Tuning a minibinder against a Thermosipho RNA ligase

The target is the 2'-5' RNA ligase from Thermosipho.

Target sequence: MNFENYVRELENLRKNYNKNLLRSWSPKGELFYKVDKSGNYKEFVGDTIVFFINKEEIKYISDIQNHLYKQLGNMFARKLSEKYFHVTLHDLCNLNVTKTIKECIEKNEEKIREVFNKIKDFQKITLETIGLYNGGSAIGTMLKPRTKKDFIKLMNLRKVFDELIKREDFYIPHITLGYYLTKDYNYSERNEIFNFLENEKIEFLIEFTFENLKYTLFTDMDNYIPIFPV

Starting binder: GRDRGSRRRRVRVIEEIIRILEGFSDDERSFARARREVDRVLAKFDGSLSSRSRDILLFIARRLFRFYLRAWRRRRR

The predicted pose of the binder on its target:
Amino acid sequence: MNFENYVRELENLRKNYNKNLLRSWSPKGELFYKVDKSGNYKEFVGDTIVFFINKEEIKYISDIQNHLYKQLGNMFARKLSEKYFHVTLHDLCNLNVTKTIKECIEKNEEKIREVFNKIKDFQKITLETIGLYNGGSAIGTMLKPRTKKDFIKLMNLRKVFDELIKREDFYIPHITLGYYLTKDYNYSERNEIFNFLENEKIEFLIEFTFENLKYTLFTDMDNYIPIFPV
Amino acid sequence: GRDRGSRRRRVRVIEEIIRILEGFSDDERSFARARREVDRVLAKFDGSLSSRSRDILLFIARRLFRFYLRAWRRRRR
Repeated sequence: MNFENYVRELENLRKNYNKNLLRSWSPKGELFYKVDKSGNYKEFVGDTIVFFINKEEIKYISDIQNHLYKQLGNMFARKLSEKYFHVTLHDLCNLNVTKTIKECIEKNEEKIREVFNKIKDFQKITLETIGLYNGGSAIGTMLKPRTKKDFIKLMNLRKVFDELIKREDFYIPHITLGYYLTKDYNYSERNEIFNFLENEKIEFLIEFTFENLKYTLFTDMDNYIPIFPV
Repeated sequence: GRDRGSRRRRVRVIEEIIRILEGFSDDERSFARARREVDRVLAKFDGSLSSRSRDILLFIARRLFRFYLRAWRRRRR
């Protein structure tokens, strides 16, 4: 898939996912592993490869999240801590995909460490927001590579990790802002969320660097612990 | 609830362990001291954590120690 088609597909997915709120829609079943009936985060353990958001860029994300929670906070789980804002590069193990989570994590650790030794000098990758979108379990900012060069670097970087732990799904770079509650949303509520997602104009850039790329364990959706590189 | 309190304590303990590991100097005495401090923190909260929270905490601590120890050994070569 080339850069232009990738960006077009991201735009189409954003629009279609947002329109689902106006249809017969409910949060994805995955949410119930992550959020309890009180809107707090459940123990949900796994590993992942993420880019943490640079200190200078956190304010862009925080401002959007704070506006979301001011307008619609009663419709979302407890606000995520800004220190854990991230973009997932490559999912690995979690309790949704394996019963033997510790063994799965231990197996990945060595494989991923070897990859990190190979990629120490990748050039930075710039992404820019496409807009807010309905991810199914949460809402977030959808991102695209800013240029064709950024796209090639991003896909090459993902491919390196795919060679160890294959992912066949379409990659949607994003930053999660808020998880849904585990409730039925009536049409009025879904329409309010839809209008927020469609009417909020957001523009920012973020940069992926080796310094913010981490192999990370999480214990719940609001607790991400970088393991290496240190 | 009790589960919420246990989560909060687990997060605090993880953050303290990370702080200890980030703060040690790269000599053998300093690493041994960091290990003892982590053990002290774990013991302090042992009775206040659920069995599951404690198990997760120990698993994470072992991963963190592995990578700090590996980095220290690499410097000694």

Every structure and outcome here is computed, and no affinity has been measured.

We begin with R52K, in the binder's third helix. Predicted binding strength seems level with the starting design, our first reference. Arg52 lies against the target's loop residue Glu43 and forms a salt bridge with it, while lysine only grazes it. That bridge appears dispensable, and the reference stays.

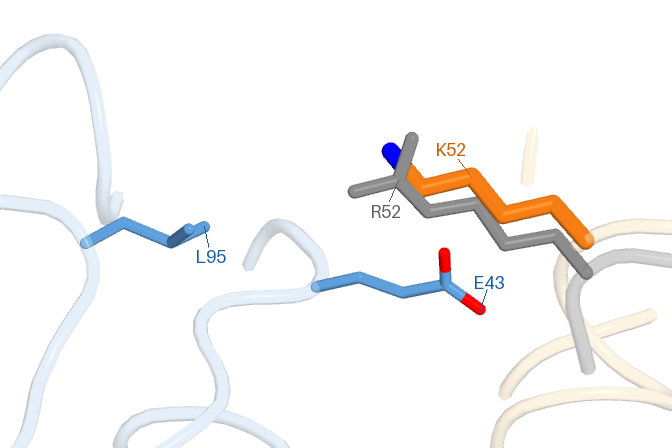
R52K near the target's Glu43 and Leu95, with the old side chain in gray, the new one in orange and target residues in blue. Each close-up shows one of several predicted models, with close polar atoms joined by dashes; the description keeps to bonds found in a majority of the models.

Step two is Y68M, further along the same helix. With this mutation, the binder's hold is predicted to loosen. Tyr68 rests on Val230, the last residue of the target sequence. The methionine variant has no reliable modelled pose, but a flexible chain may be a poor substitute for a broad ring there. Tyrosine stays.

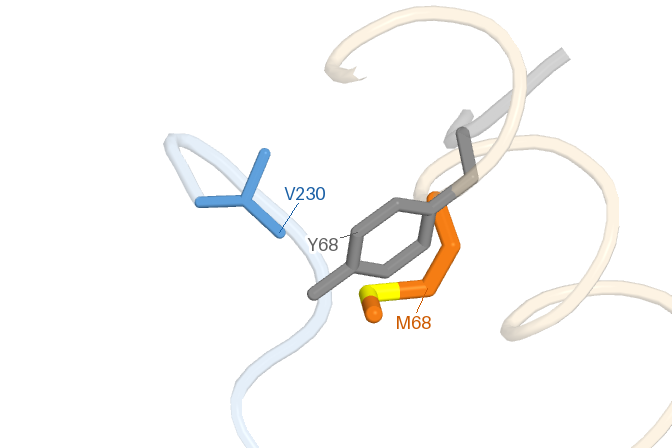
Y68M beside the target's Val230.

Step three reverses a charge with R52E. Computed binding is on par with the reference, which is unchanged. The salt bridge to the target's Glu43 disappears, and the glutamate makes no lasting contact, again suggesting that the binder needs little from this position.

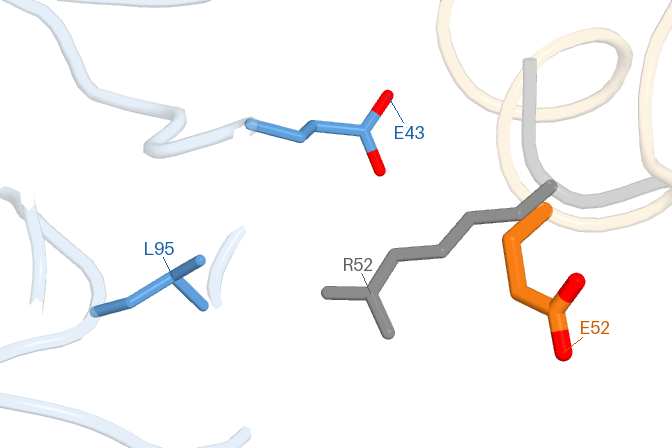
R52E near the target's Glu43 and Leu95.

Step four combines R63K and R70N in the third helix. Predicted binding strength seems lower, so neither is kept. Arg63 bridges to Glu106 and Glu109 on a target helix, and Arg70 leans on the target's Arg113 despite their shared charge. Lysine may span two acids less well than arginine's forked tip, but the new pose is uncertain and either mutation could be responsible.

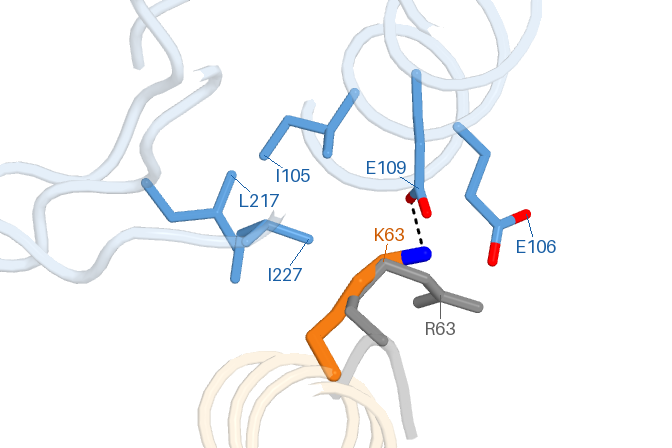
R63K among the target's Ile105, Glu106, Glu109, Leu217 and Ile227.

Step five moves to the first helix with R4V and V11K. With both present, the hold is expected to tighten, and this becomes the reference. Val4 gives up the contact that Arg4 had with the target's Asn40. Val11 touched only the target's Asn223, whereas Lys11 also lies against Tyr84 and hydrogen bonds to the backbone of Asp222. The binder's Arg7 shifts too, gaining Glu43 while losing its salt bridge to Asp220 and its closeness to the like-charged Arg78. Lysine's reach is a plausible reason for the gain, though the mutations are not tested separately.

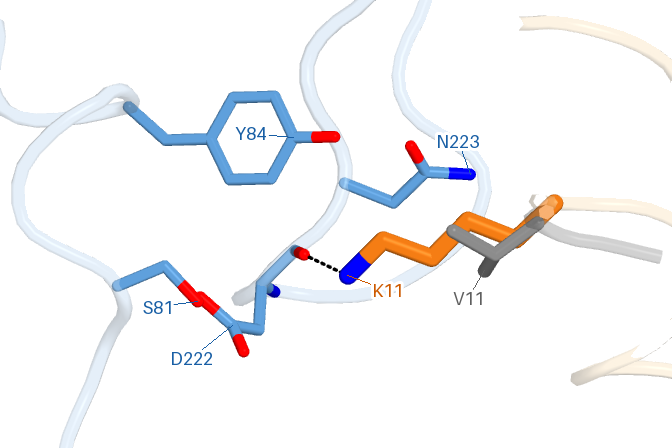
V11K with the target's Ser81, Tyr84, Asp222 and Asn223.

Step six pairs K11E with R74F, near the end of the third helix. Modelled binding is worse, and both are dropped. Glu11 still touches the target's Asn223 but loses Tyr84 and the backbone hydrogen bond, which a charged carboxylate cannot donate. Arg74 only brushed the target's Arg113, Phe74 finds no steady partner, and the binder's Phe67 also loses touch with Arg113. The losses at position 11 look the likelier cause, although the pair leaves that open.

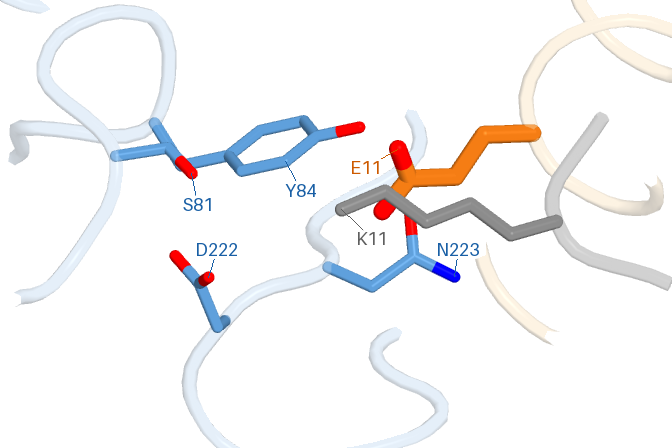
K11E with the target's Ser81, Tyr84, Asp222 and Asn223.

Step seven brings R10A in the first helix and L64I in the third. Predicted binding strength seems far lower, and the reference stands. Arg10 forms a salt bridge with the target's Glu43, and Leu64 covers Ile225 and Ile227 on a target strand. Alanine cannot make that bridge, while isoleucine branches closer to the backbone and may fit the greasy patch poorly. With no dependable pose, the two effects cannot be separated.

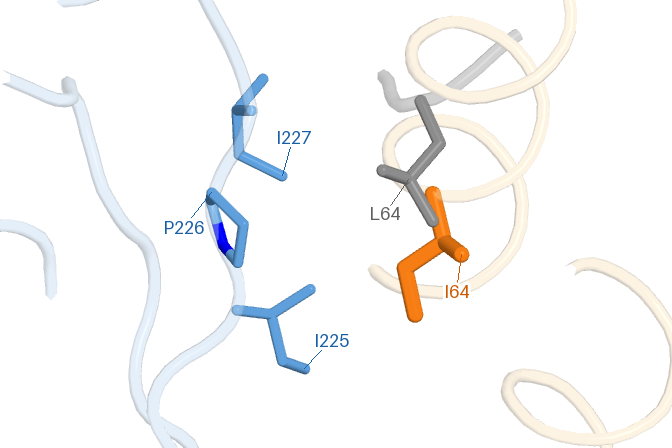
L64I over the target's Ile225, Pro226 and Ile227.

Step eight is R74E alone. With it, the hold is predicted to tighten, giving a new reference. Arg74 was a positive charge at the fringe of the target's positive Arg113, and Glu74 forms a salt bridge with it instead. The binder's Leu64 loses contact with Ile225, and its Phe67 with Arg113, but the better charge match appears to outweigh this.

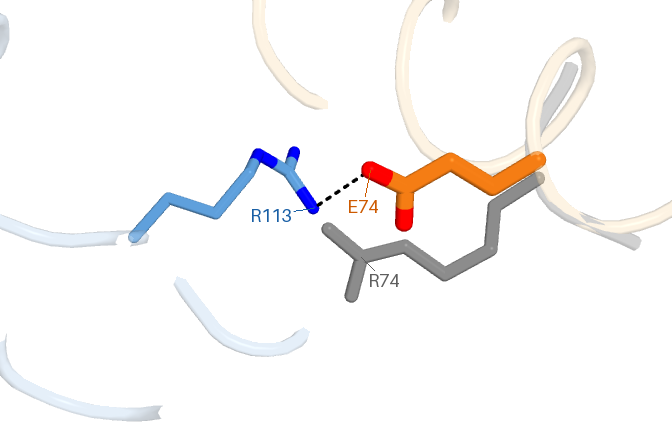
R74E beside the target's Arg113.

Step nine tries R52E with its neighbor S53N. Computed binding is far worse, and the pair is set aside. Glu52 replaces a salt bridge to the target's Glu43 with a close approach of like charges, while position 53 barely reaches Glu43 as either serine or asparagine. The binder's Leu64 regains Ile225. Repulsion may contribute, but R52E was harmless in step three, which casts suspicion on S53N or the combination.

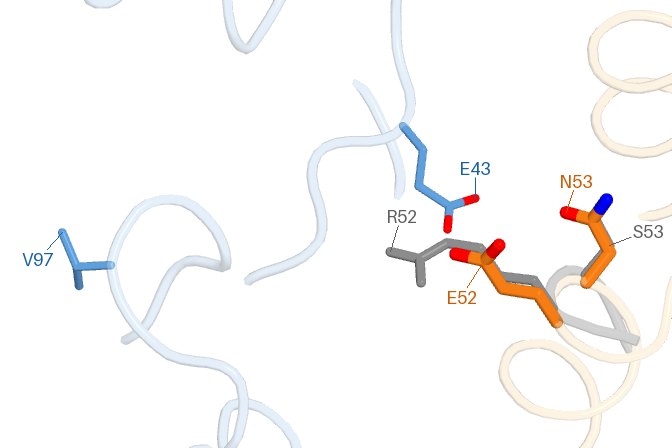
R52E and S53N near the target's Glu43 and Val97.

Step ten couples R52E with G23E, in the first helix. Predicted binding strength seems higher, and both enter the reference. Position 23 has no steady target contact before or after, and Glu52 simply lets go of the target's Glu43. Elsewhere, the binder's Arg70 gains a salt bridge to Glu110, Leu64 returns to Ile225, and Phe67 trades Ile112 for Arg113. Replacing glycine may steady the helix, and the acids may temper a very positive binder, but the gain cannot be assigned to either mutation.

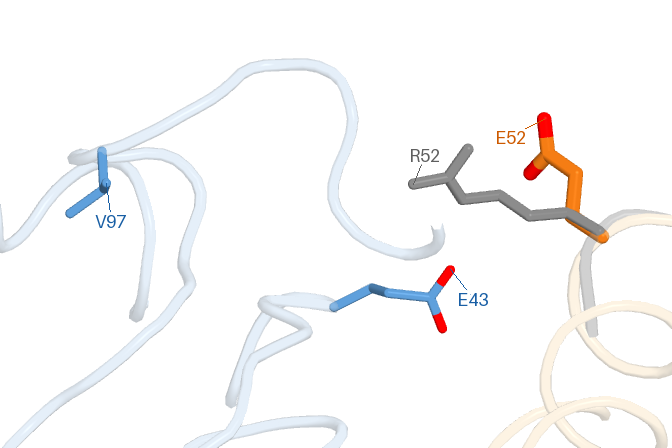
R52E near the target's Glu43 and Val97.

Step eleven is S25L, in the first helix. With leucine there, the hold is expected to tighten, so it joins the reference. Ser25 had no lasting contact, while Leu25 reaches the target's Val230, which the binder's Tyr68 already touches. Covering more of this hydrophobic residue probably accounts for the improvement.

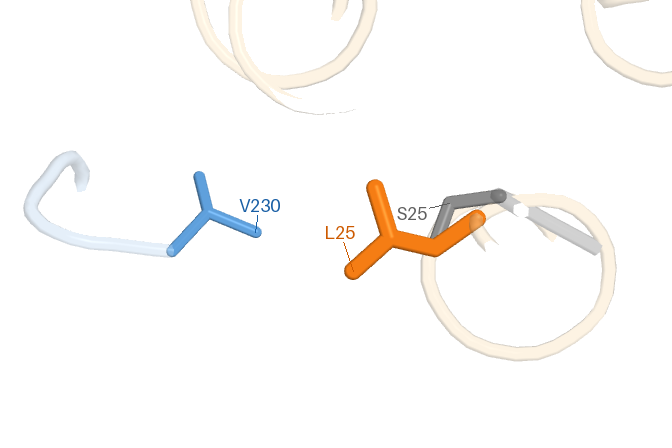
S25L beside the target's Val230.

Step twelve trims two third-helix side chains with I56T and I60V. Modelled binding is on par with the reference, which keeps both isoleucines. Ile56 sits on the target's Val45, whereas Thr56 touches Thr219 and Glu43 and hydrogen bonds to the latter. Val60 retains the contact with Ile225. The binder's Asp55 loses its salt bridge to Lys102, while its Lys11 gains one to Asp222, Val4 meets Asn40 and Glu52 meets Glu43. The gains and losses apparently balance.

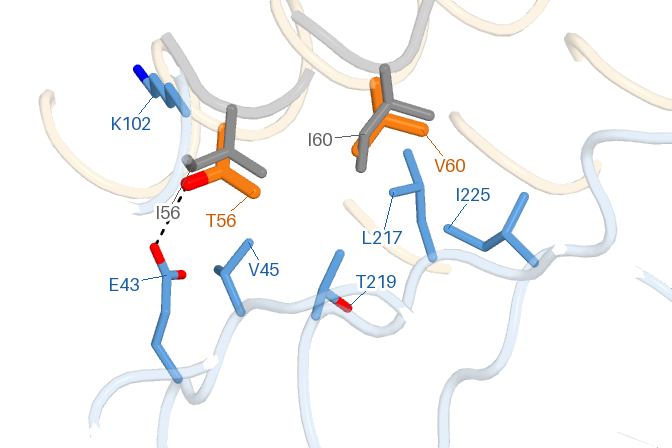
I56T and I60V among the target's Glu43, Val45, Lys102, Leu217, Thr219 and Ile225.

Step thirteen tests S53N by itself. Predicted binding strength seems far lower, so serine stays. Neither residue holds a steady target contact, yet the binder's Arg7 loses Glu43, Leu25 loses Val230 and Phe67 loses Arg113. Local contacts do not explain this. The small serine may matter to the binder's own shape, and so to how it sits on the target.

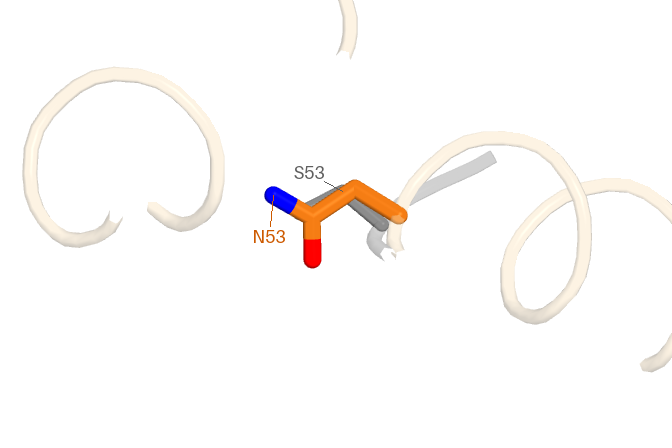
S53N, with the old binder laid onto the new pose and no target residue close enough to draw.

Step fourteen combines I18Q, in the first helix, with S53N. With these two, the hold is predicted to loosen greatly, and neither is adopted. Ile18 skims the target's Ile225, while Gln18 hydrogen bonds to Asn223. Asn53 just brushes Glu43, the binder's Lys11 comes near the like-charged Arg78, and Phe67 again loses Arg113. Since S53N alone produces a large drop, all we learn about the new hydrogen bond is that it does not make up for it.

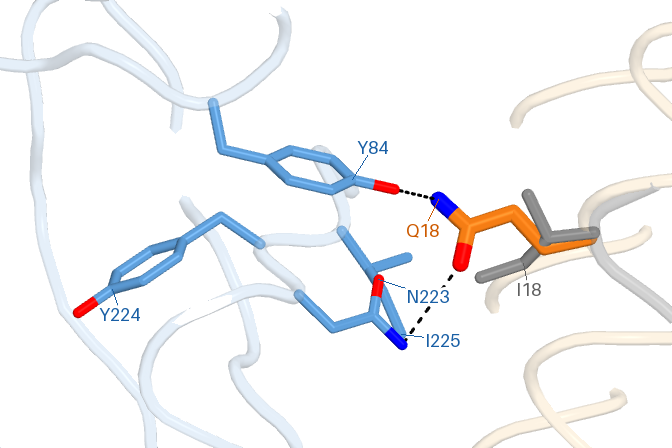
I18Q with the target's Tyr84, Asn223, Tyr224 and Ile225, with the old binder laid onto the new pose.

Step fifteen makes I56E and E74A. Computed binding is far worse, leaving the reference as it is. Ile56 rests on the target's Val45, and Glu74 by now only grazes Arg113. The variant has no trustworthy pose. Threonine was tolerated at position 56, so the trouble may be a negative charge beside Val45 and the acidic Glu43, though losing Glu74 could also contribute.

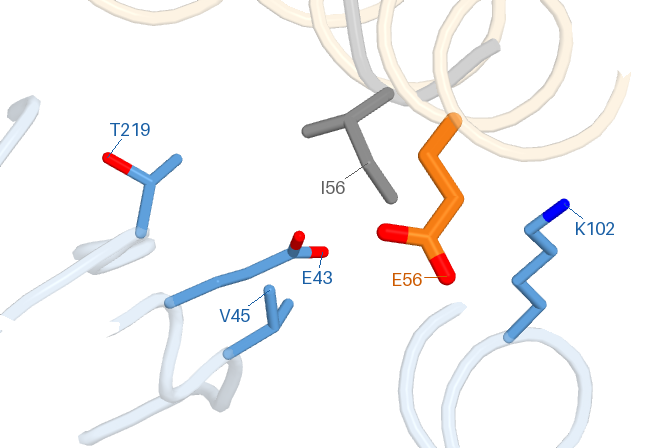
I56E among the target's Glu43, Val45, Lys102 and Thr219.

Step sixteen is E22A, in the first helix. Predicted binding strength seems level with the reference, and the mutation is not carried forward. Neither side chain settles against the target, which fits a position with little role in the interface.

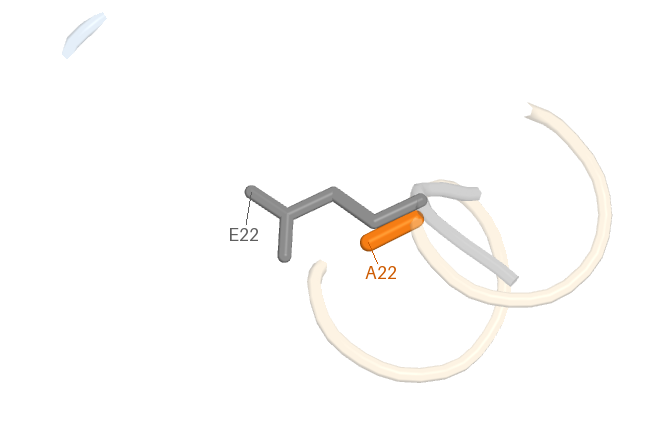
E22A, with no target residue close enough to draw.

Step seventeen pairs I60L with R63N. With both in place, the hold is expected to loosen sharply, and the reference stays. Ile60 sits on the target's Ile225, while Arg63 bridges to Glu106 and Glu109 and lies against Leu217. Short, neutral asparagine could not make those salt bridges, and leucine changes the shape offered to Ile225. The pose is uncertain and neither mutation is isolated, but both variants that replace Arg63 fare poorly.

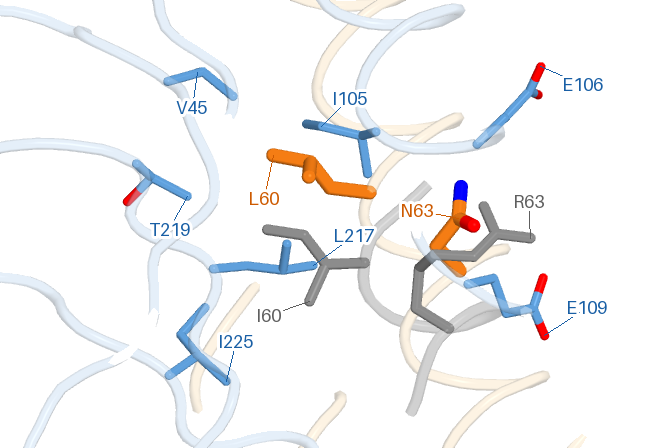
R63N and I60L among the target's Val45, Ile105, Glu106, Glu109, Leu217, Thr219 and Ile225.

Step eighteen tries L25F and F67Y. Modelled binding is on par with the reference, so neither is taken up. Phe25 touches the target's Val230 as leucine did. Tyr67 keeps the ring's contacts with Glu109, Arg113, Ile227 and Phe228 and adds hydrogen bonds to Glu109 and Glu110, while the binder's Arg63 loses Leu217. The extra bonds bring no net gain, perhaps because water serves those acids about as well.

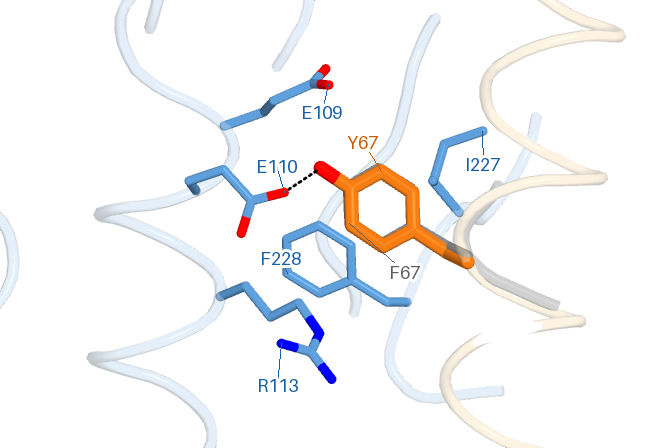
F67Y among the target's Glu109, Glu110, Arg113, Ile227 and Phe228.

The best design overall is the reference from step eleven, carrying R4V, V11K, G23E, S25L, R52E and R74E. It is predicted to bind far better than the start, and its interface is modelled with confidence.

Final binder: GRDVGSRRRRKRVIEEIIRILEEFLDDERSFARARREVDRVLAKFDGSLSSESRDILLFIARRLFRFYLRAWRERRR

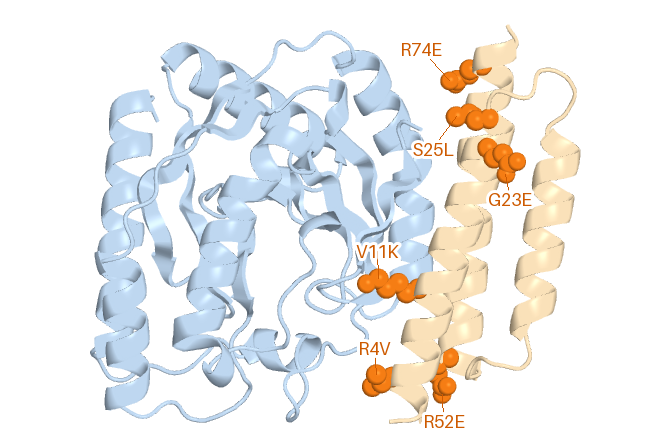
The final complex, with the target in pale blue, the binder in pale orange and the side chains that differ from the start as orange spheres.

Against this target, the predictions favor hydrophobic cover for the stretch from Ile225 to Val230. The binder's Ile14, Ile60 and Leu64 meet Ile225, Leu64 and Phe67 meet Ile227, and Phe67 also meets Phe228. Leu25, Tyr68 and Ala71 gather around Val230. Position 25 does best with a sizeable nonpolar side chain, and position 67 accepts either phenylalanine or tyrosine.

Around that patch, the predictions favor matched charges. The binder's Arg63, Arg66 and Arg70 face the target's Glu106, Glu109 and Glu110. Its Arg10 pairs with Glu43, Glu15 with Lys83 and Asp55 with Lys102. Position 74 prefers an acid near the target's Arg113, even though the salt bridge does not persist, and position 11 appears to suit a long hydrogen-bond donor that can reach the backbone of Asp222. Positions 22 and 52 are comparatively forgiving.

The clearest mutations to avoid in these predictions are Y68M and S53N, the latter despite making almost no contact with the target. On the less certain evidence of paired mutations, the predictions also argue against replacing Arg10, Arg63 or Leu64, and against an acid at binder position 11 or 56.